An antibody Fv against a DUF6148 family protein

An asparagine in a loop between two strands is the most distinctive residue of this site on a DUF6148 family protein from Arcobacteraceae. Beside it lie a hydrophobic helix face and several charged side chains. All structures and binding effects described here were computed, not measured at the bench.

Target sequence: MAAWTLAEAKDFLKIWLDCEKSIAQNQAYEINGKSFTKANAAHIRKQVDFWKTEVERLEESQRTGKPSRRGPVMKRVRFLND

Starting Fv: VH: EVKLLESGGGLVQPGGSQKLSCAASGFKILTSAISWVRQAPGKGLEWIGEIDGQFDEINYTPSLKDKFIISRDNAKNTLYLQMSKVRSEDTALYYCARLQGSYYQYWGQGTTLTVSS VL: DIVMTQAAFSNPVTLGTSASISCRSSKSLLNENGKIKLYWYLQKPGQSPQLLIYQASNRASGVPDRFSSSGSGTDFTLRISRVEAEDVGVYYCAQNLEDPRTFGGGTKLEIK

Modelled complex:
């Protein structure tokens, strides 16, 4: 399923934040055998922004008891050409 | 501590179907890359395929892609290997293995599938 | 597919002497980042595989320094100085450069 829980969104966000931190220190970061460097900074920022938005959306939904306005059906970010 | 436990093996008739499980503990399969690898009796290791939860990728050895389906249940932290149209050559010990960096650091003990003749 | 080739048996060795196990790949395992994506695993009798060497030359944690590996193109050698009885098993080379991931057929270490 494309939907994820708040806890899952936080797990994805943590990994991308750790990646961004390493890149900011001019260090490469590996995620499941894939290497990310400063050359990938734009892609990494997009991932951080996406998961921050998802965490905020899910926290709001949990707090209000209302369904989220937008839930991705099938959303995974693949490492391609960023 | 990182652990992987395979289950669901046993005796299966030729042409049948089977689903193996790989229960993970000590880490989350949601963000992990985990492979299925099999070993026929007295033979070497054969990579079947891998699911990468972080990048939403599932890849198979091309000659095996029509026989196997890898899936997962993130809530149960469990990976599955669905097999169809099994034959005697599918008799093997089936492992799941977790990728650490670029290598398979963690392996389960395996579960044995036996296809009756 | 990258074919990994090993002889099924090593030359028998006497305990305490050195052994070598060869592996050949059908193409270079050097990636664009200068890493050689060649790995060695040991499977002792009745056990799951365990990592010995990663990226051609690095020992995994807990692996004795009597294990070493060399090679840079398509030809790789695992060396075991002062072979011990506990070293008995099947040694697999594996590549992780591209999918499908592939293993050699395994080389059984034999002791005289």
């Amino acid at each position: 399923m494309a939907a994820w829980t708040l806890a899952e969104a936080k797990d994805f966000l943590k990994i991308w934040l750790d990646c961004e931190k390493s890149i900011a220190q001019n260090q490469a970061y590996e995620i499941n055998g894939k290497s990310f460097t400063k050359a990938n900074a734009a892609h990494i920022r997009k991932q951080v922004d996406f998961w921050k938005t998802e965490v905020e959306r899910l926290e709001e939904s949990q707090r209000t008891g209302k369904p989220s306005r937008r839930g991705p059906v099938m959303k995974r970010v693949r490492f391609l050409n960023d | 501590e990182v652990k992987l436990l395979e289950s669901g093996g046993g005796l299966v008739q030729p042409g049948g179907s089977q689903k193996l499980s790989c229960a993970a503990s000590g880490f989350k399969i949601l963000t992990s890359a985990i492979s299925w690898v099999r070993q026929a009796p007295g033979k070497g290791l054969e990579w079947i395929g891998e699911i990468d939860g972080q990048f939403d990728e599932i890849n198979y050895t091309p000659s095996l892609k029509d026989k196997f389906i890898i899936s997962r249940d993130n809530a149960k932290n469990t990976l599955y290997l669905q097999m169809s149209k099994v034959r005697s050559e599918d008799t093997a010990l089936y492992y799941c293995a977790r990728l650490q960096g670029s290598y398979y650091q963690y392996w389960g003990q395996g579960t044995t599938l036996t296809v009756s003749s | 597919d990258i074919v990994m080739t090993q002889a099924a048996f090593s030359n028998p060795v006497t305990l305490g002497t050195s052994a070598s196990i060869s592996c050949r790949s059908s193409k270079s395992l050097l990636n664009e980042n200068g890493k050689i994506k060649l790995y060695w695993y040991l499977q002792k009798p009745g056990q799951s595989p365990q990592l010995l060497i990663y990226q051609a030359s690095n020992r995994a944690s807990g692996v004795p320094d009597r294990f070493s590996s060399s090679g840079s193109g398509t030809d790789f050698t695992l060396r075991i100085s002062r072979v011990e009885a506990e070293d008995v098993g099947v040694y697999y080379c594996a590549q992780n450069l591209e999918d499908p991931r592939t293993f050699g057929g395994g080389t059984k270490l034999e002791i005289k």

Numbering runs sequentially along each chain rather than by an antibody scheme. Binder residues are marked VH or VL, and unmarked residues belong to the target. The starting Fv gathered its VH loops around that asparagine, Asn32, and served as the first lead.

The first trial, VH Leu99Met in CDR-H3, left predicted binding about the same. Methionine rested against Asn32 as leucine had, one hydrophobic side chain standing in for another. The mutation was not kept.

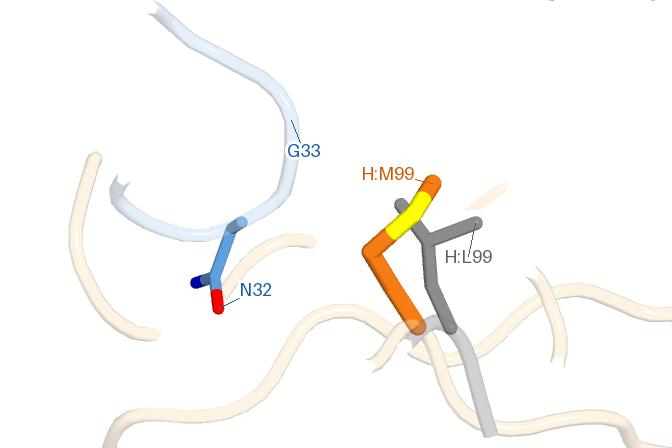
VH Leu99Met beside Asn32 and Gly33, with the old side chain gray, the new one orange and target residues blue. The close-ups each come from a single predicted structure, whose polar contacts are dashed; the discussion ignores those that don't recur across predictions.

With VH Leu30Ser and Thr31Pro in CDR-H1, plus VH Leu99Met, the modelled interaction got weaker. VH Leu30 had lain against Glu8 and Phe12, while VH Thr31 had touched Phe12 and Ile15 and hydrogen-bonded to Asn32 through its backbone. The variant could not be placed reliably. Since the methionine alone was neutral, suspicion fell on the CDR-H1 pair, perhaps through lost hydrophobic cover on the helix.

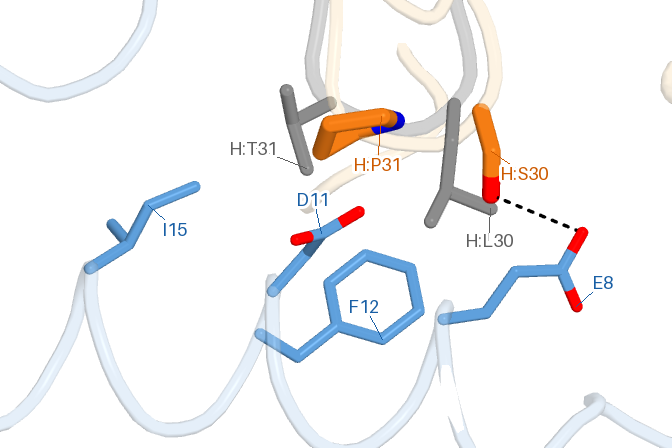
VH Leu30Ser and Thr31Pro near Glu8, Asp11, Phe12 and Ile15.

VH Gly53Gln with Asp56Gly, both in CDR-H2, was predicted to bind far more weakly. No dependable pose emerged. VH Asp56 had formed a salt bridge with Arg76, which glycine cannot do, and glutamine may have crowded the spot where VH Gly53 grazed Phe12 and Arg76.

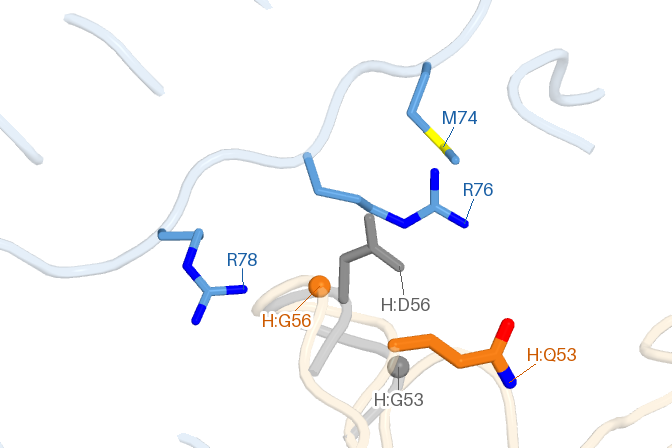
VH Gly53Gln and Asp56Gly laid onto the earlier pose, near Met74, Arg76 and Arg78.

VH Gln54Leu, paired with VH Leu99Met, strengthened the modelled interaction. The glutamine had sat among Phe12, Ile15 and Ile31, a greasy setting for an amide. Leucine kept those contacts and added Trp16, while the methionine now reached Gly33. New hydrogen bonds joined the VH Gly101 backbone to Asn32 and VL Gln55 to Glu30, although VH Asp52 lost its salt bridge to Lys34. Given the first trial, leucine probably supplied most of the gain. This variant became the current lead.

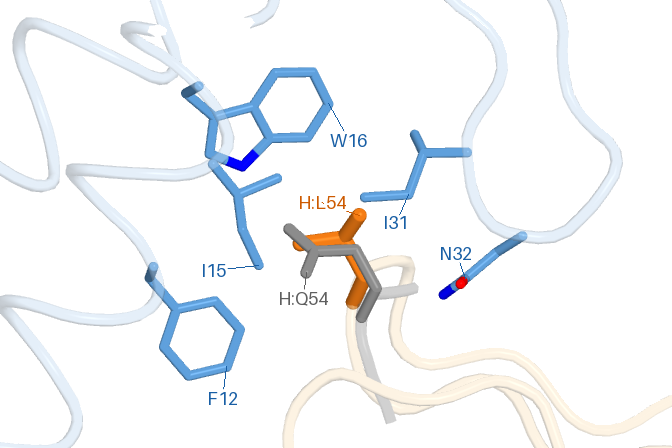
VH Gln54Leu among Phe12, Ile15, Trp16, Ile31 and Asn32.

VH Ser102Gly in CDR-H3 was predicted to bind more weakly than the current lead. Both residues only brushed Glu30 and Gly33, but neighbouring VH Gly101 lost its backbone hydrogen bonds to Asn32 and Gly33. A second consecutive glycine may have left the loop too flexible to hold that pairing.

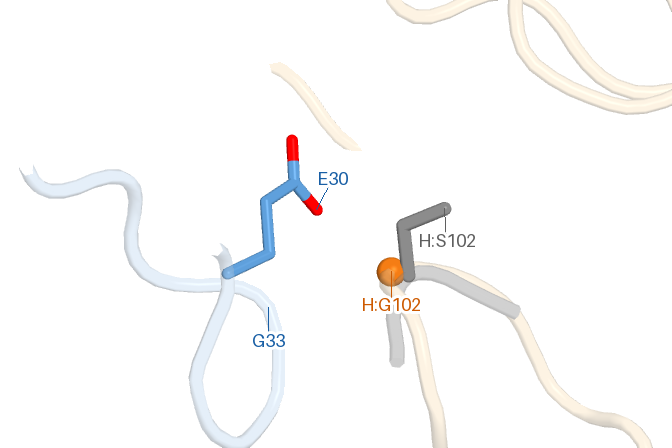
VH Ser102Gly near Glu30 and Gly33.

The modelled interaction also got weaker with VH Ser32Asp and Ser102Tyr. Aspartate scarcely met Asn32, like the serine before it, and tyrosine only skimmed Glu30. The pose shifted, with VH Gln100 moving onto Asn32 while VH Met99 left the target loop and VH Gly101 lost its bond to Asn32. Either mutation could have caused the displacement.

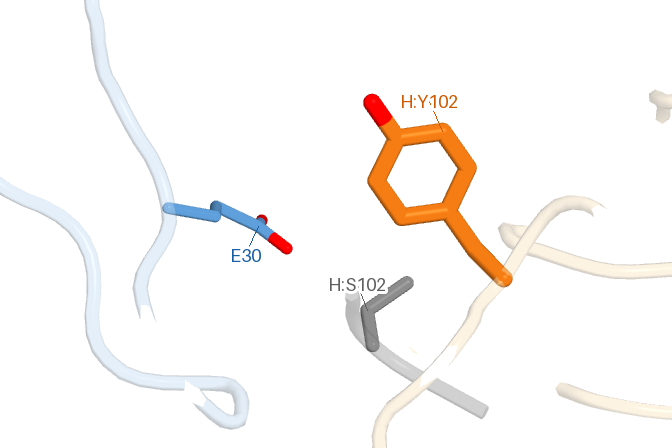
VH Ser102Tyr near Glu30, with the old binder laid onto the new pose.

The next trial combined VH Leu30Ser and Thr31Pro with VL Lys37Arg in CDR-L1, and was predicted to bind more tightly. Serine hydrogen-bonded to Glu8, and proline preserved the threonine's contacts. Where lysine had hardly reached the target, arginine's broad guanidinium group formed a salt bridge with Glu30 and hydrogen bonds to Ser35 and the Gly33 backbone. The CDR-H1 pair had fared poorly earlier, so its effect seemed to depend on context, now including VH Leu54 and VL Arg37. All three mutations entered the current lead.

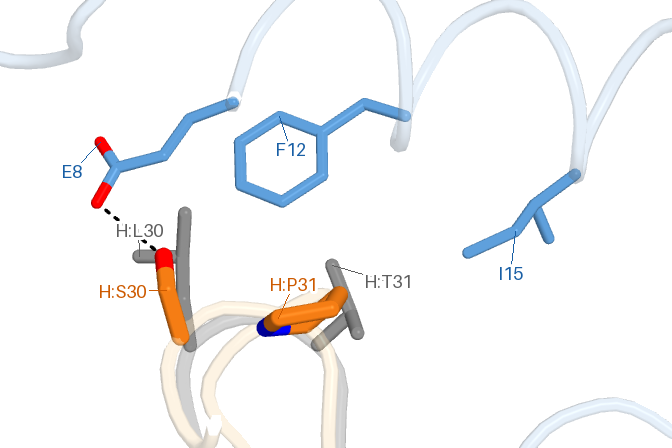
VH Leu30Ser and Thr31Pro beside Glu8, Phe12 and Ile15.

VH Pro31Gln with VL Arg37Tyr made the modelled interaction much weaker. There was no trustworthy pose to inspect. Glutamine put a longer polar side chain where proline had met Phe12 and Ile15, and tyrosine could not replace arginine's charge pairing with Glu30, so both were plausible causes.

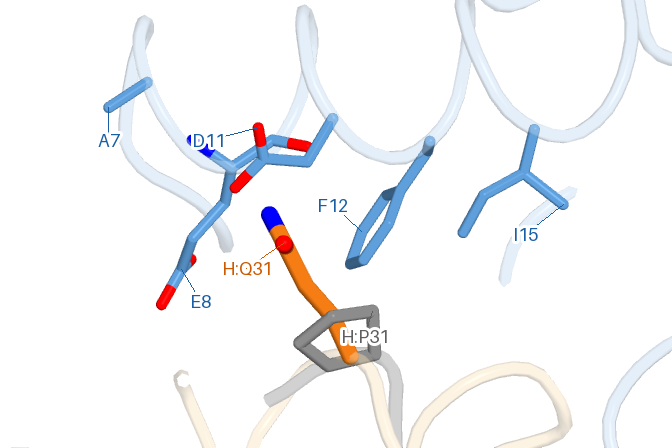
VH Pro31Gln laid onto the earlier pose, near Ala7, Glu8, Asp11, Phe12 and Ile15.

On its own, VH Asp52Trp in CDR-H2 was predicted to bind far more weakly. The aspartate had nestled against Asn32 and hydrogen-bonded to it. The variant found no convincing placement, suggesting that a large indole did not fit this close polar contact.

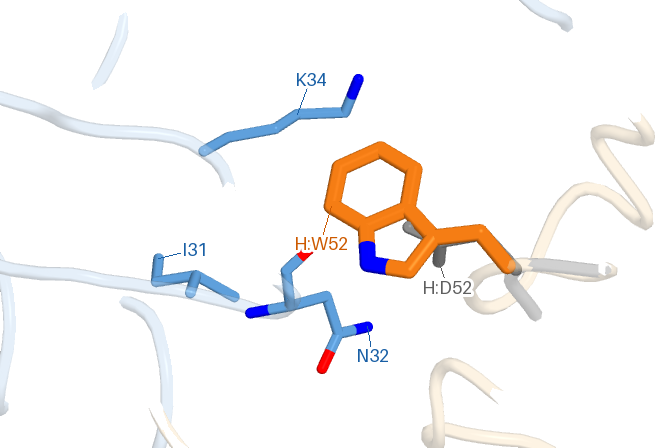
VH Asp52Trp laid onto the earlier pose, near Ile31, Asn32 and Lys34.

VH Leu54Gly weakened the modelled interaction sharply. In the current lead, leucine covered Phe12 and Trp16. Removing the side chain left the pose uncertain, presumably because nothing filled that hydrophobic patch.

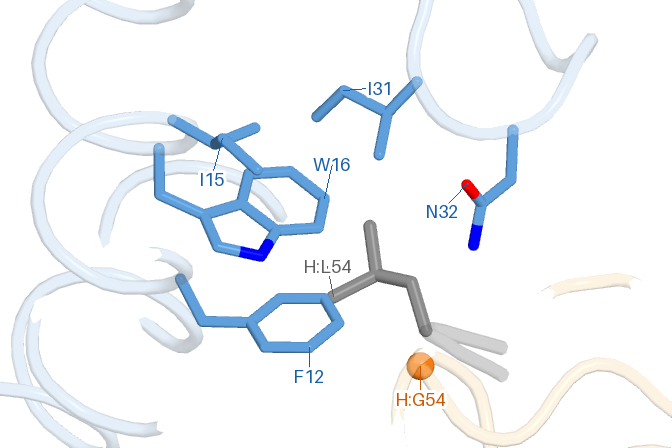
VH Leu54Gly beside Phe12, Ile15, Trp16, Ile31 and Asn32.

VH Ala33His, Asp52Thr and Gly101Tyr together were predicted to bind much more weakly. The original residues had all met the target loop, alanine and aspartate at Asn32 and glycine through its backbone at Gly33. Added bulk or a lost hydrogen bond could explain this, but without a reliable pose or separate variants the blame could not be assigned.

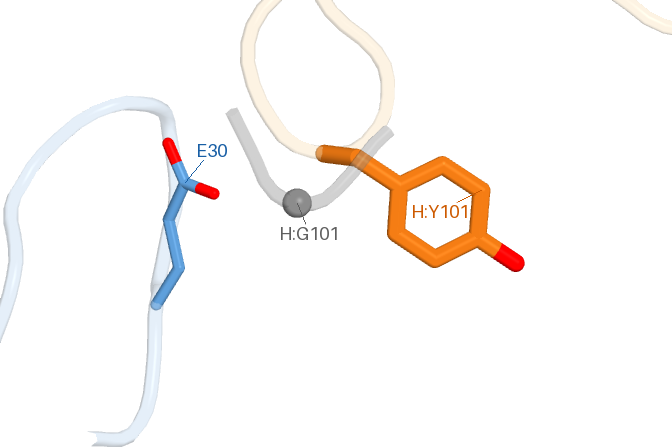
VH Gly101Tyr near Glu30.

With VH Leu54Phe, VH Glu57Ser and VL Arg37Lys, predicted binding was essentially unchanged. Phenylalanine spread beyond Phe12 and Trp16 to Ile15 and Ile31. Meanwhile, serine gave up the glutamate's salt bridges to Lys34 and Arg78, and lysine dropped the arginine's polar bonds. Better hydrophobic packing may have offset those losses. The current lead stayed.

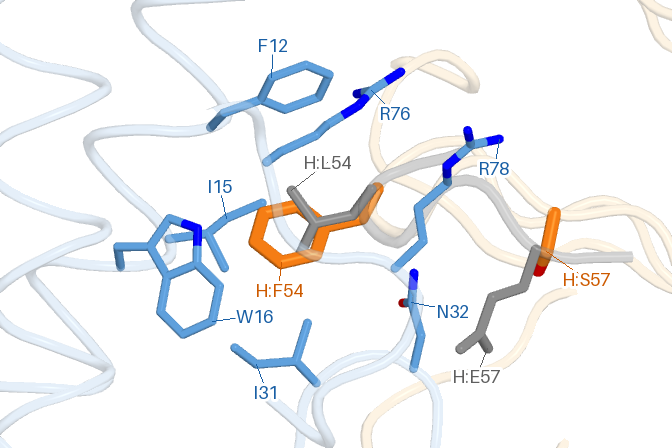
VH Leu54Phe and Glu57Ser with Phe12, Ile15, Trp16, Ile31, Asn32, Arg76 and Arg78.

VL Asp99Tyr in CDR-L3 was predicted to bind more tightly. Neither side chain made lasting contact with the target. A backbone hydrogen bond appeared between VH Leu54 and Arg76, but the contacts did not reveal how the mutation helped. It was carried into the current lead.

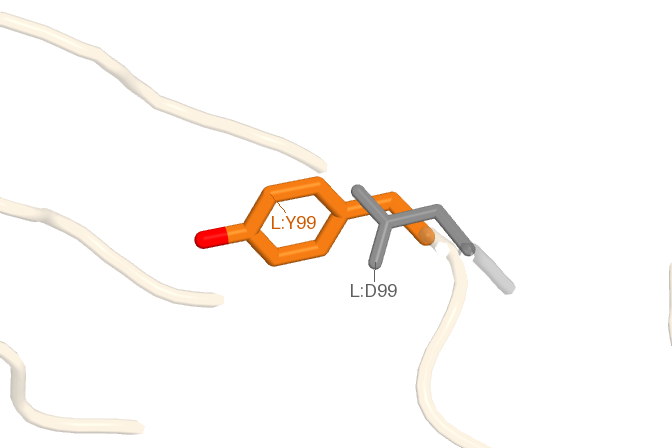
VL Asp99Tyr, with no target residue close enough to be drawn.

VH Ser32Gln in CDR-H1 made no real difference to the modelled interaction. Glutamine, like serine, only grazed Asn32, so its extra length apparently bought nothing, and it was not retained.

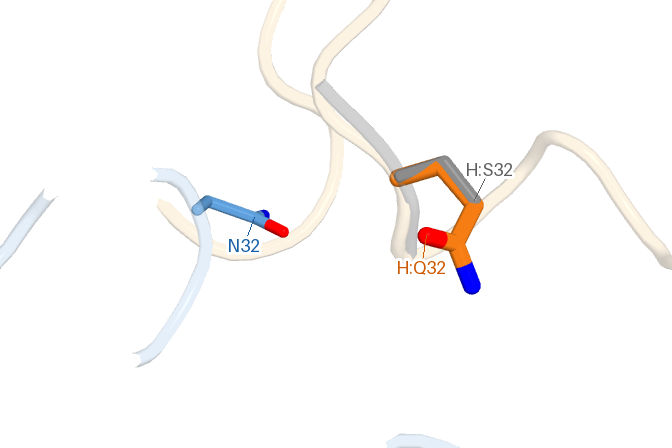
VH Ser32Gln near Asn32.

VH Ser102Glu with VL Asn96Tyr in CDR-L3 was predicted to bind far more weakly. Serine had rested against Glu30, and glutamate brought a like charge to the same place. Tyrosine lost the asparagine's faint contact with Gly33. VH Met99 left the target loop, and the bond from VH Leu54 to Arg76 disappeared. Repulsion was a likely contributor, though the tyrosine was never tested alone.

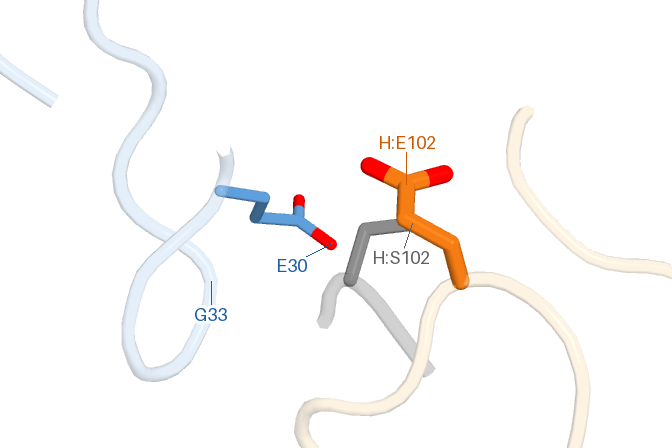
VH Ser102Glu near Glu30 and Gly33.

The best design overall carried VH Leu30Ser, Thr31Pro, Gln54Leu and Leu99Met with VL Lys37Arg and Asp99Tyr. It was predicted to bind far more tightly than the starting Fv, with moderate confidence in the modelled interface.

Final Fv: VH: EVKLLESGGGLVQPGGSQKLSCAASGFKISPSAISWVRQAPGKGLEWIGEIDGLFDEINYTPSLKDKFIISRDNAKNTLYLQMSKVRSEDTALYYCARMQGSYYQYWGQGTTLTVSS VL: DIVMTQAAFSNPVTLGTSASISCRSSKSLLNENGKIRLYWYLQKPGQSPQLLIYQASNRASGVPDRFSSSGSGTDFTLRISRVEAEDVGVYYCAQNLEYPRTFGGGTKLEIK

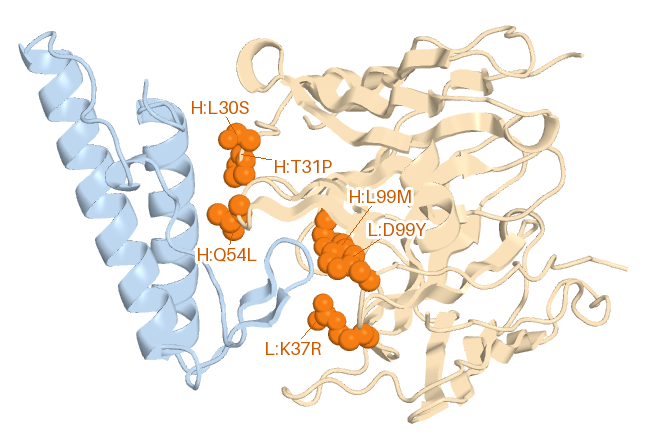
The final complex, with the target pale blue, the binder pale orange and side chains that differ from the start as orange spheres.

The predictions favored a substantial hydrophobic side chain at VH 54, leucine or possibly phenylalanine, against Phe12, Ile15, Trp16 and Ile31. VH Pro31 and Phe55 flanked it, the latter reaching Phe36 and Phe79. Around Asn32 and Gly33, the preferred arrangement was close and compact, with VH Ala33, a hydrogen bond from VH Asp52 and backbone pairing from VH Gly101. Serine fared best of the residues tried at VH 102.

At the edges, the favored design placed VL Arg37 by Glu30, VH Glu57 by Lys34 and VH Asp56 by Arg76, though the first two could be given up when VH Phe54 came in alongside. VL Tyr99 helped without an evident contact. The predictions argued against emptying the hydrophobic patch, crowding Asn32, loosening CDR-H3 and, more tentatively, placing negative charge beside Glu30.